Minibinder variants against the molybdopterin synthase sulfur carrier subunit

The target is the sulfur carrier subunit of molybdopterin synthase, a small protein that supplies sulfur for making the molybdenum cofactor. The site is a face of its beta sheet, together with the adjoining loops and the C-terminal tail.

Target sequence: MFLHCKLIMNSSGCRSSEVKGNTVRTCDREECVYSRAAFMKSEVLVLYFAKSAELTGIKSETISVQSELSTLQLWQELEKLHPKLSAVRDQVVLAVRQEYVSLGDQRVILRDGDEVAIIPPLSGG

Starting binder, 66 residues: QSLREKAREYVETFFEYLRRTGGRFEKAMRLMELAIKVFAEHYGISESTARRYFLEAWEEIRRELQ

Structure prediction before any mutation:
Amino acid sequence: MFLHCKLIMNSSGCRSSEVKGNTVRTCDREECVYSRAAFMKSEVLVLYFAKSAELTGIKSETISVQSELSTLQLWQELEKLHPKLSAVRDQVVLAVRQEYVSLGDQRVILRDGDEVAIIPPLSGG
Amino acid sequence: QSLREKAREYVETFFEYLRRTGGRFEKAMRLMELAIKVFAEHYGISESTARRYFLEAWEEIRRELQ
């Protein structure tokens, strides 16, 4: 979880930690916070429609997932929690914040309270 | 199970969403439009027919909650 955070400081302490450019800097470890934020998790609401609700046994749940991840990684987290979801993987529509996302290498950034919808077609009857 | 009953299964999740979120109707409607398109494409029916099934199910559930 933790990261290597290195501050370059003069002998008078941390007065210019990580502000870039020509701006005046304050010592707040902002860069370390960003690095830790890349490993932080977000609590998101997952909605299971139709067949996915049957496969999971629930219509919704809140889960904790990596805040930045690919849509494939997101799907894999859901499959770990609900292995039966694999039955709809090839046909499922995934939506993040009410927008379609392609299942694959697309990156998404999730924040607390974001919503993910699992909308399978009702396969083959 | 009829297409109307299958549509009701989708609509039930929208009411769960509204219950959990305290009534985020605009977002629920956006999700419903997505679900209608998926439903229509899968069953080979028009979006207008699928929307009618979804709205009928919505009204059924809404009245049951009164």

Binder helix 1 lies along the strands carrying target L45, L47, F49 and S60. Helix 2 runs from target Q98 and Y100 toward P121 and L122 in the tail. All structures and outcomes here are computed, and no verdict on binding has been checked by experiment. Each round mutates the running best, initially the starting binder, and is compared with it.

Round 1. F14Y adds a hydroxyl to a helix 1 ring resting on target F49, and V38Y enlarges a helix 2 residue set among target V93, I119 and P121. The variant is predicted to bind far worse. It has no reliable placement on the target. These nonpolar spots may lack room for tyrosine, though either mutation could be responsible.

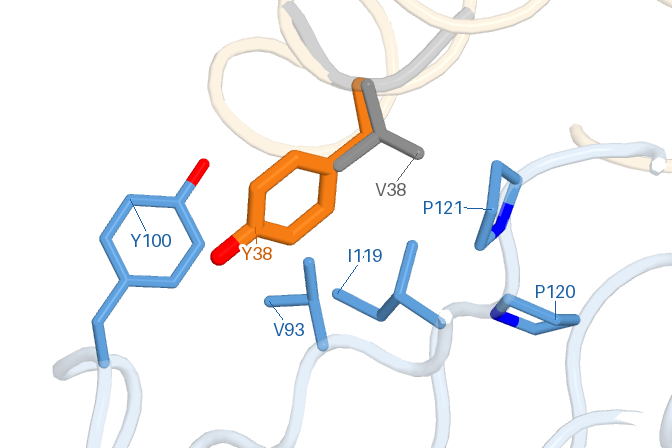
V38Y near target V93, I119 and P121, with the old side chain gray, the new one orange and target residues blue. In every panel, a dashed line is a polar contact in that particular model; only those that persist from model to model count as bonds in the text.

Round 2. R20N is paired with H42Q. Binder R20 touches target L45 and hydrogen bonds to S60 and T62, while binder H42 lies against target P121 and L122. Predicted binding is sharply reduced, and the pose becomes uncertain. Asparagine may be too short at 20, or the tail may prefer a ring at 42.

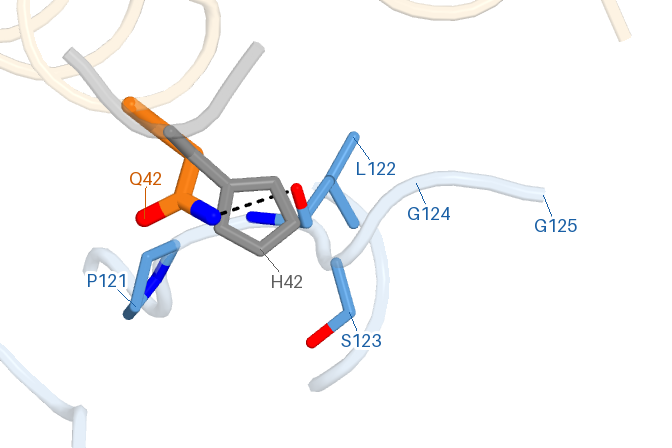
H42Q beside the target tail, from P121 to G125.

Round 3. K27R and R30K exchange two basic residues on helix 2, both in contact with target Q98. The result is far superior by the score and becomes the running best. Both positions still touch Q98, and salt bridges now join R27 to target E115 and K30 to target E99. The charge is the same, so the gain probably reflects side chains whose reach and shape better match these glutamates.

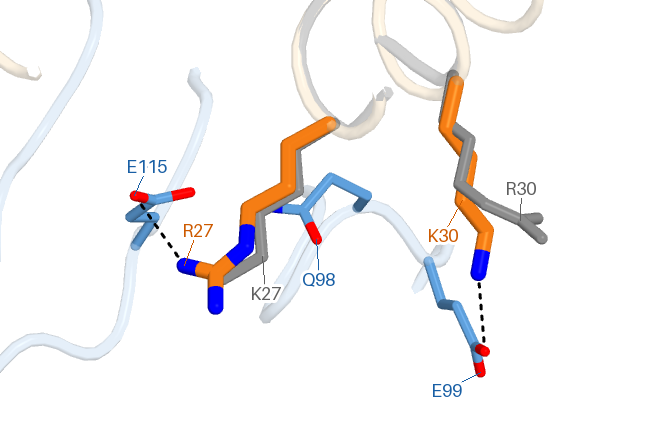
K27R and R30K with target Q98, E99 and E115.

Round 4. E9Y replaces a helix 1 glutamate that only grazes target A50, and L34K replaces a helix 2 leucine seated on target V93 and I119. Predicted binding is greatly reduced. The binder shifts, with Y9 meeting target L122 and K34 meeting target Y100, while binder Y10 and T13 lose hydrogen bonds to the target backbone. A charge facing a nonpolar patch is a plausible cause, but Y9 may contribute.

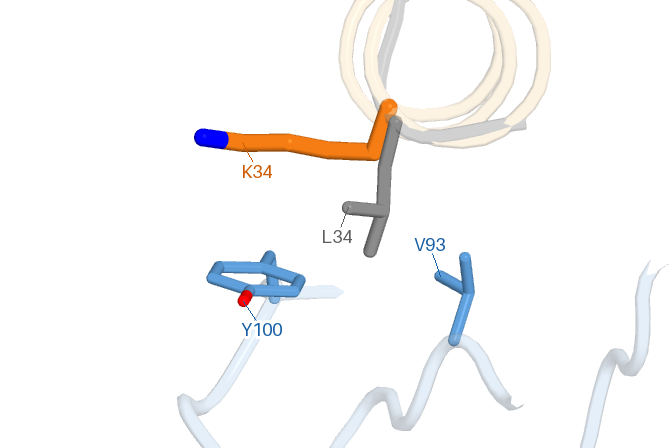
L34K with target V93 and Y100.

Round 5. E12D shortens a helix 1 residue touching target K59, and R24E reverses the charge of a loop residue salt-bridged to target E115. This pair is predicted to bind worse. D12 still reaches K59, but E24 has no stable partner, and binder R20 loses contacts with target L45 and S60. Repulsion between E24 and E115 seems the likelier explanation.

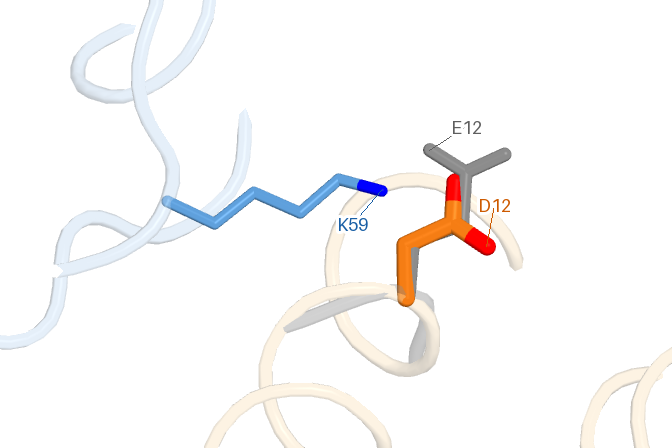
E12D next to target K59.

Round 6. E16Y comes with R27K. On helix 1, E16 touches target K59 and hydrogen bonds to S60, while binder R27 touches target Q98 and pairs with E115. The variant is far inferior by the score and cannot be placed with confidence. Since the starting binder has a defined pose with K27, suspicion falls partly on the bulky tyrosine.

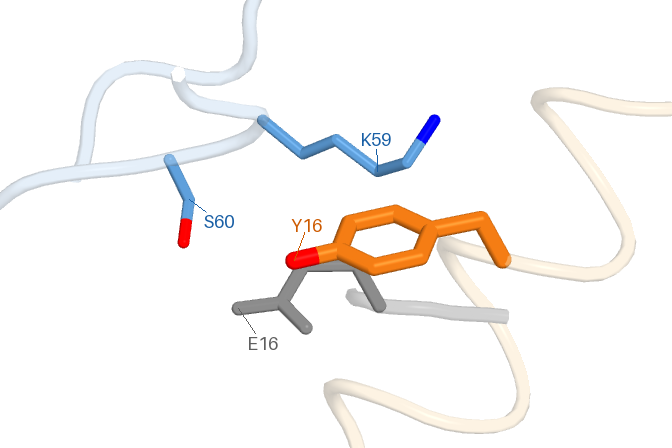
E16Y with target K59 and S60.

Round 7. E16Y again replaces the glutamate beside target K59 and S60, now with V38G, which removes the side chain contacting target V93, I119 and P121. Predicted binding is again much reduced, with no dependable pose. Glycine would be expected to leave a gap and loosen helix 2, although its effect cannot be separated from that of Y16.

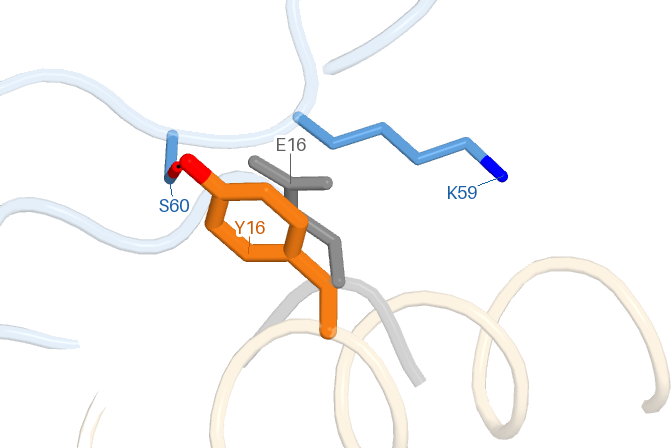
Target K59 and S60 around the E16Y mutation.

Round 8. Y17F removes just the hydroxyl from a helix 1 tyrosine that lies on target L45 and L47 and hydrogen bonds to E115. The mutant is predicted to bind far worse, and its position on the target is unresolved. Phenylalanine could offer much the same packing, so the hydrogen bond to E115 appears to be an anchor.

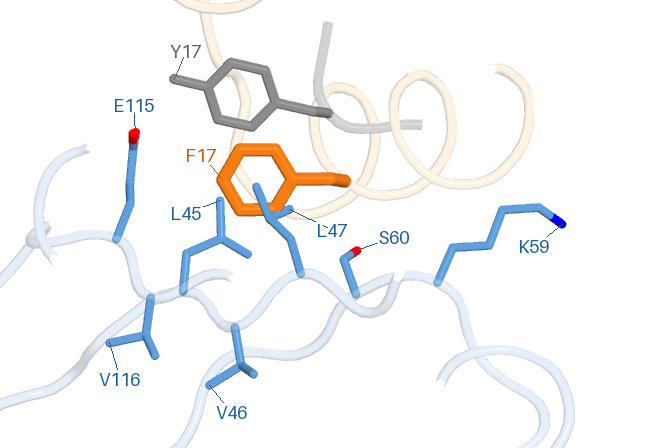
Y17F among target residues including L45, L47 and E115.

Round 9. E9L changes the glutamate at the edge of target A50, and Y43V shrinks a helix 2 residue with no lasting target contact. Predicted binding is improved, and both mutations join the running best. L9 settles against A50 and binder F39 gains contact with target L122, while V43 has no consistent partner here. The benefit could come from the leucine's packing or from the smaller valine letting helix 2 fit against the tail.

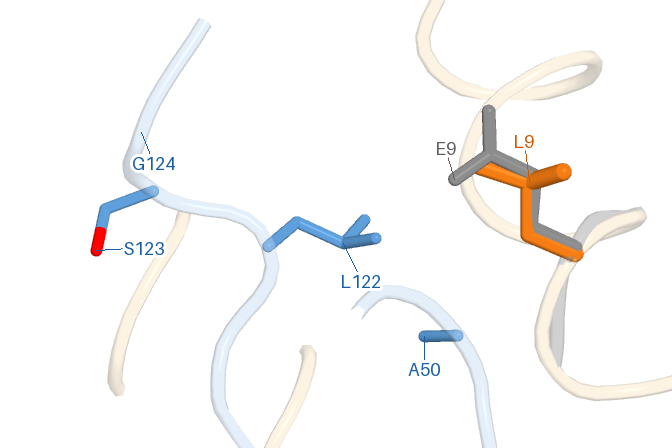
E9L with target A50 and tail residues L122 to G124.

Round 10. L9D puts a short acid in place of the leucine on target A50, and T21S trims a helix 1 residue that brushes target L45 and E115. The variant is inferior by the score. D9 still touches A50, S21 loses its marginal contacts, and binder L31 and L34 part from target A117 and Y100 respectively. Aspartate and serine favor helices only weakly, which may matter more than a new hydrogen bond from binder H42 to the tail.

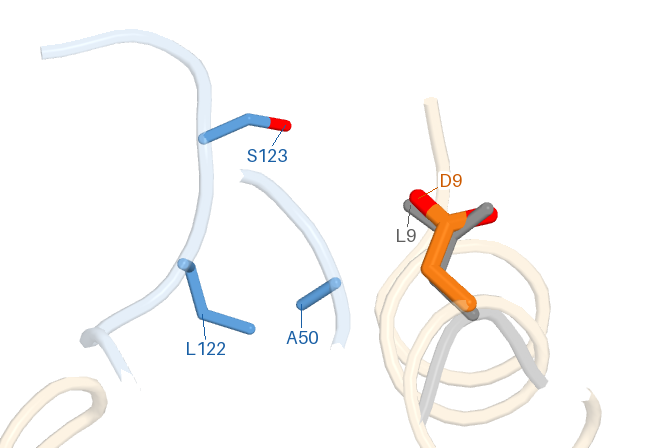
L9D near target A50, L122 and S123.

Round 11. R27Y and K30H put rings in place of the residues that flank target Q98 and form salt bridges with E115 and E99. Predicted binding is reduced by a wide margin, and no trustworthy pose emerges. Tyrosine is neutral and histidine mostly so, which suggests that this acidic patch needs positive partners.

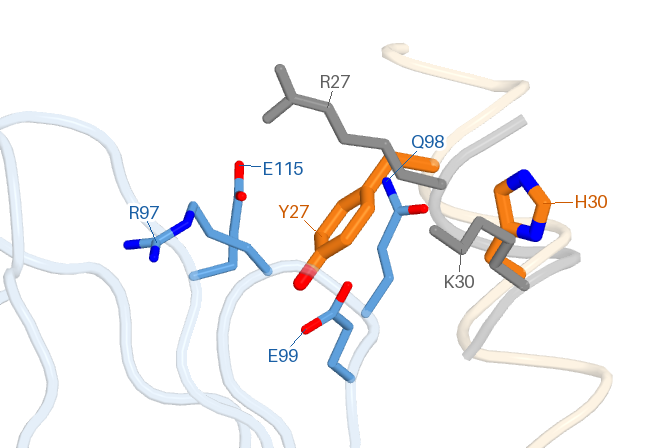
R27Y and K30H facing target Q98, E99 and E115.

Round 12. L9E returns the leucine on target A50 to glutamate. Predicted binding is essentially unchanged, and the running best keeps L9. E9 also rests on A50, with a hydrogen bond between their backbones. Leucine therefore seems dispensable, which points to Y43V as the likelier source of the gain in round 9.

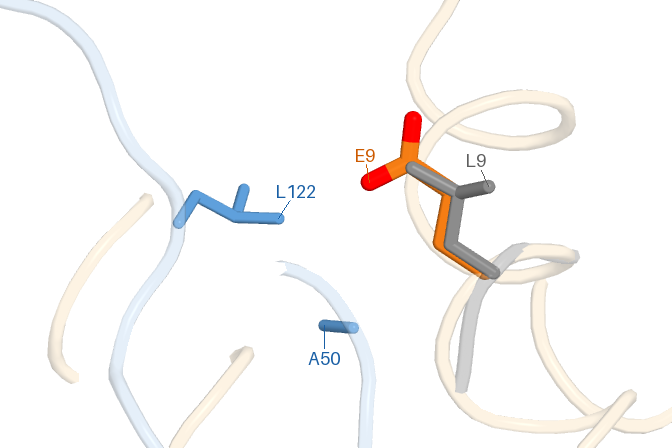
L9E with target A50 and L122.

Round 13. T13I is combined with H42N. On helix 1, T13 contacts target Y48 and F49 and hydrogen bonds to the Y48 backbone, while binder H42 touches target P121. The pair is predicted to bind much worse. In a shifted pose, I13 meets target F49 and L122, N42 stays on P121, and binder Y10 leaves F49. Isoleucine lacks the hydroxyl that probably holds helix 1 in register, though N42 may share the blame.

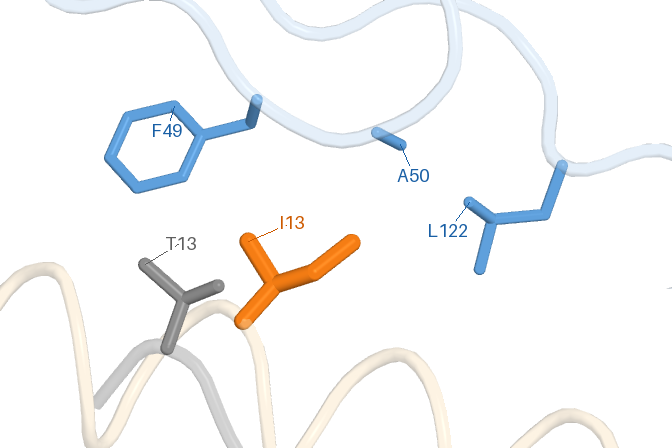
T13I with target F49, A50 and L122.

Round 14. K30E reverses the charge of the lysine that touches target Q98 and pairs with E99. By the score, this single mutation is far inferior. E30 keeps the Q98 contact without the salt bridge, and binder R20 and L31 also lose packing. Repulsion from E99 is the most direct explanation.

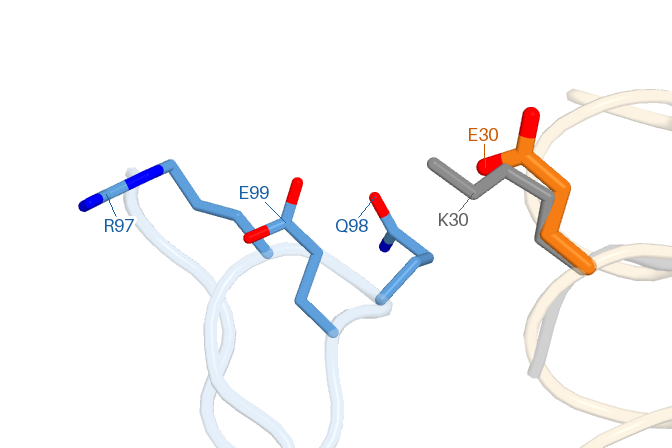
K30E beside target R97, Q98 and E99.

Round 15. Y10H alters a helix 1 tyrosine that sits among target F49, A50, I119 and L122 and hydrogen bonds to the backbone of P120 and L122. Predicted binding is severely reduced, leaving no clear pose. Histidine is smaller and more polar, and probably cannot both fill this space and reach the tail backbone.

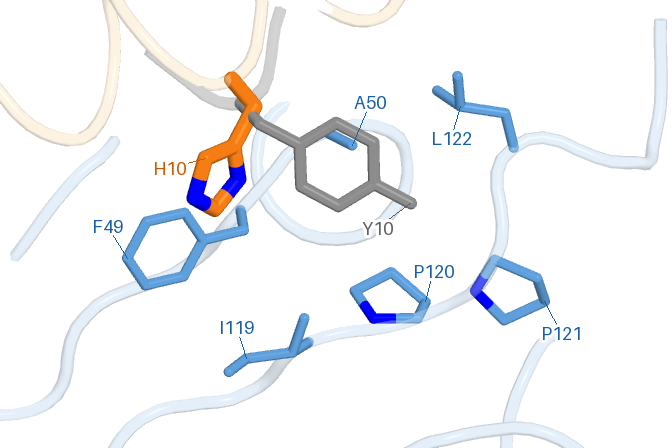
Y10H surrounded by target F49, A50 and I119 to L122.

Round 16. F14L swaps the ring on target F49 for a smaller, branched side chain. The mutant is predicted to bind better and takes over as the running best. L14 keeps the F49 contact, while binder L34 gains packing on target Q98 and a backbone hydrogen bond to Y100. Binder K30 loses its salt bridge, and L31 its contact with target A117. Less bulk at 14 may let helix 2 seat more favorably overall.

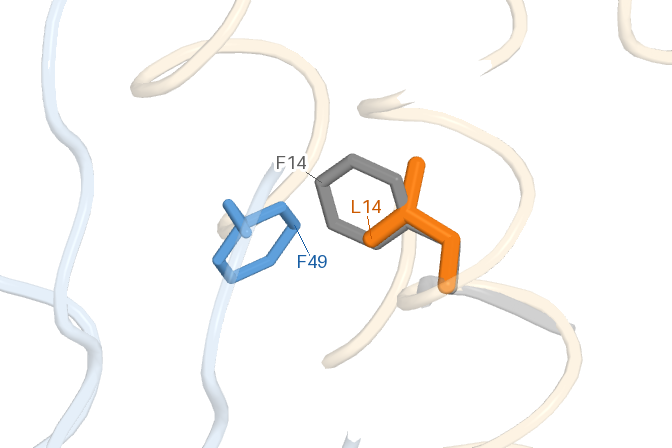
F14L against target F49.

Round 17. L31Y enlarges a helix 2 residue touching target L47 and Q98. Predicted binding stays about level, so L31 is retained. The tyrosine keeps those contacts, extends to target F49 and A117, and hydrogen bonds to Q98 and E115. The added contacts do not explain the flat result; perhaps the cost of burying a hydroxyl offsets them.

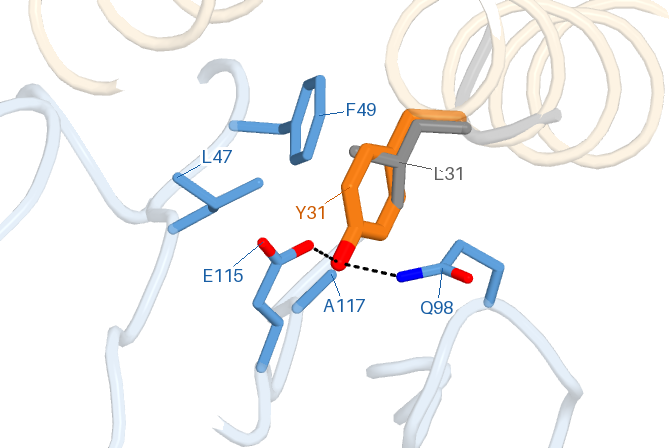
L31Y with target L47, F49, Q98, E115 and A117.

Round 18. E16H and R20K change neighbors on helix 1. E16 touches target K59 and hydrogen bonds to S60, while R20 lies across target L45, S60 and E61 and hydrogen bonds to S60 and T62. The variant is comparable by the score and is not carried forward. H16 preserves the S60 bond, K20 touches only L45, and binder E12 leaves K59. The arginine's hydrogen bonds thus appear nonessential, at least alongside H16.

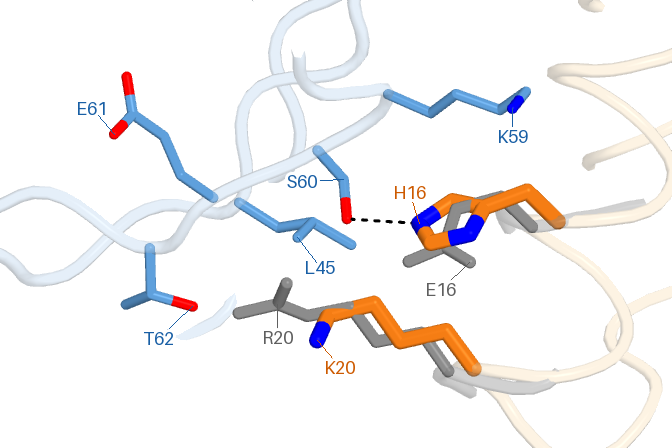
E16H and R20K near target L45 and K59 to T62.

Round 19. R20H replaces the same arginine over target L45 and S60 to T62, and H42Y changes the ring on target P121 and L122. Predicted binding is about the same, and the running best stands. H20 contacts only L45, while Y42 keeps both tail contacts. Packing on L45 may be enough at 20, and either ring seems to suit the proline and leucine opposite 42.

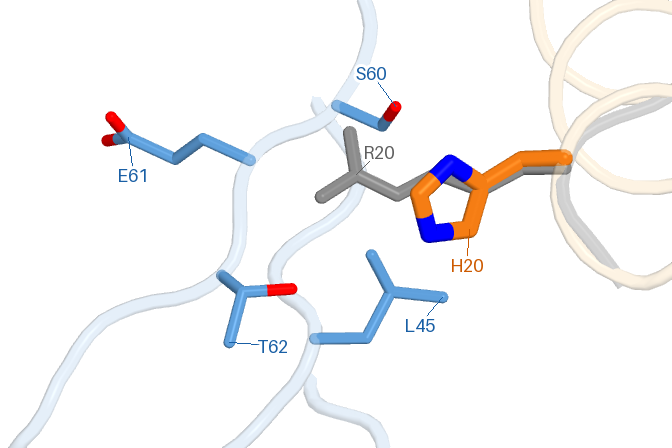
R20H with target L45, S60, E61 and T62.

The best design overall is the round 16 variant, which carries E9L, F14L, K27R, R30K and Y43V. It is predicted to bind far better than the starting binder, and its interface is modelled with confidence.

Final sequence: QSLREKARLYVETLFEYLRRTGGRFERAMKLMELAIKVFAEHVGISESTARRYFLEAWEEIRRELQ

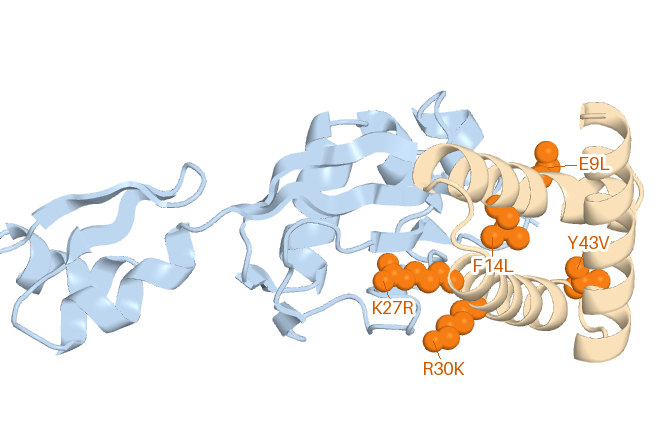
The final complex, with the target pale blue, the binder pale orange and side chains that differ from the start as orange spheres.

On helix 1, the predictions favor tyrosines at 10 and 17, which combine packing with hydrogen bonds to the target's tail backbone and E115 respectively. Y10H and Y17F are each very costly alone. Leucine is preferred to phenylalanine at 14, against target F49. Threonine at 13 probably matters for its bond to the target Y48 backbone, although that evidence comes from a paired mutation.

Opposite target E99 and E115, the predictions favor positive charge, with arginine at binder positions 24 and 27 and lysine at 30. Paired mutations also suggest keeping medium-sized nonpolar residues at 34 and 38, over the patch around target I119, and a ring at 42 against the tail. There is more freedom at 9 (leucine or glutamate) and 31 (leucine or tyrosine), and in the combinations tried, 16 accepts histidine and 20 accepts lysine or histidine.

Besides those changes to the two tyrosines, the clearest thing to avoid is glutamate at 30. Glutamate at 24, lysine at 34, tyrosine at 16, glycine or tyrosine at 38, and amide side chains at 20 or 42 all occur in pairs with reduced predicted binding, so they are suspect without being individually proven harmful.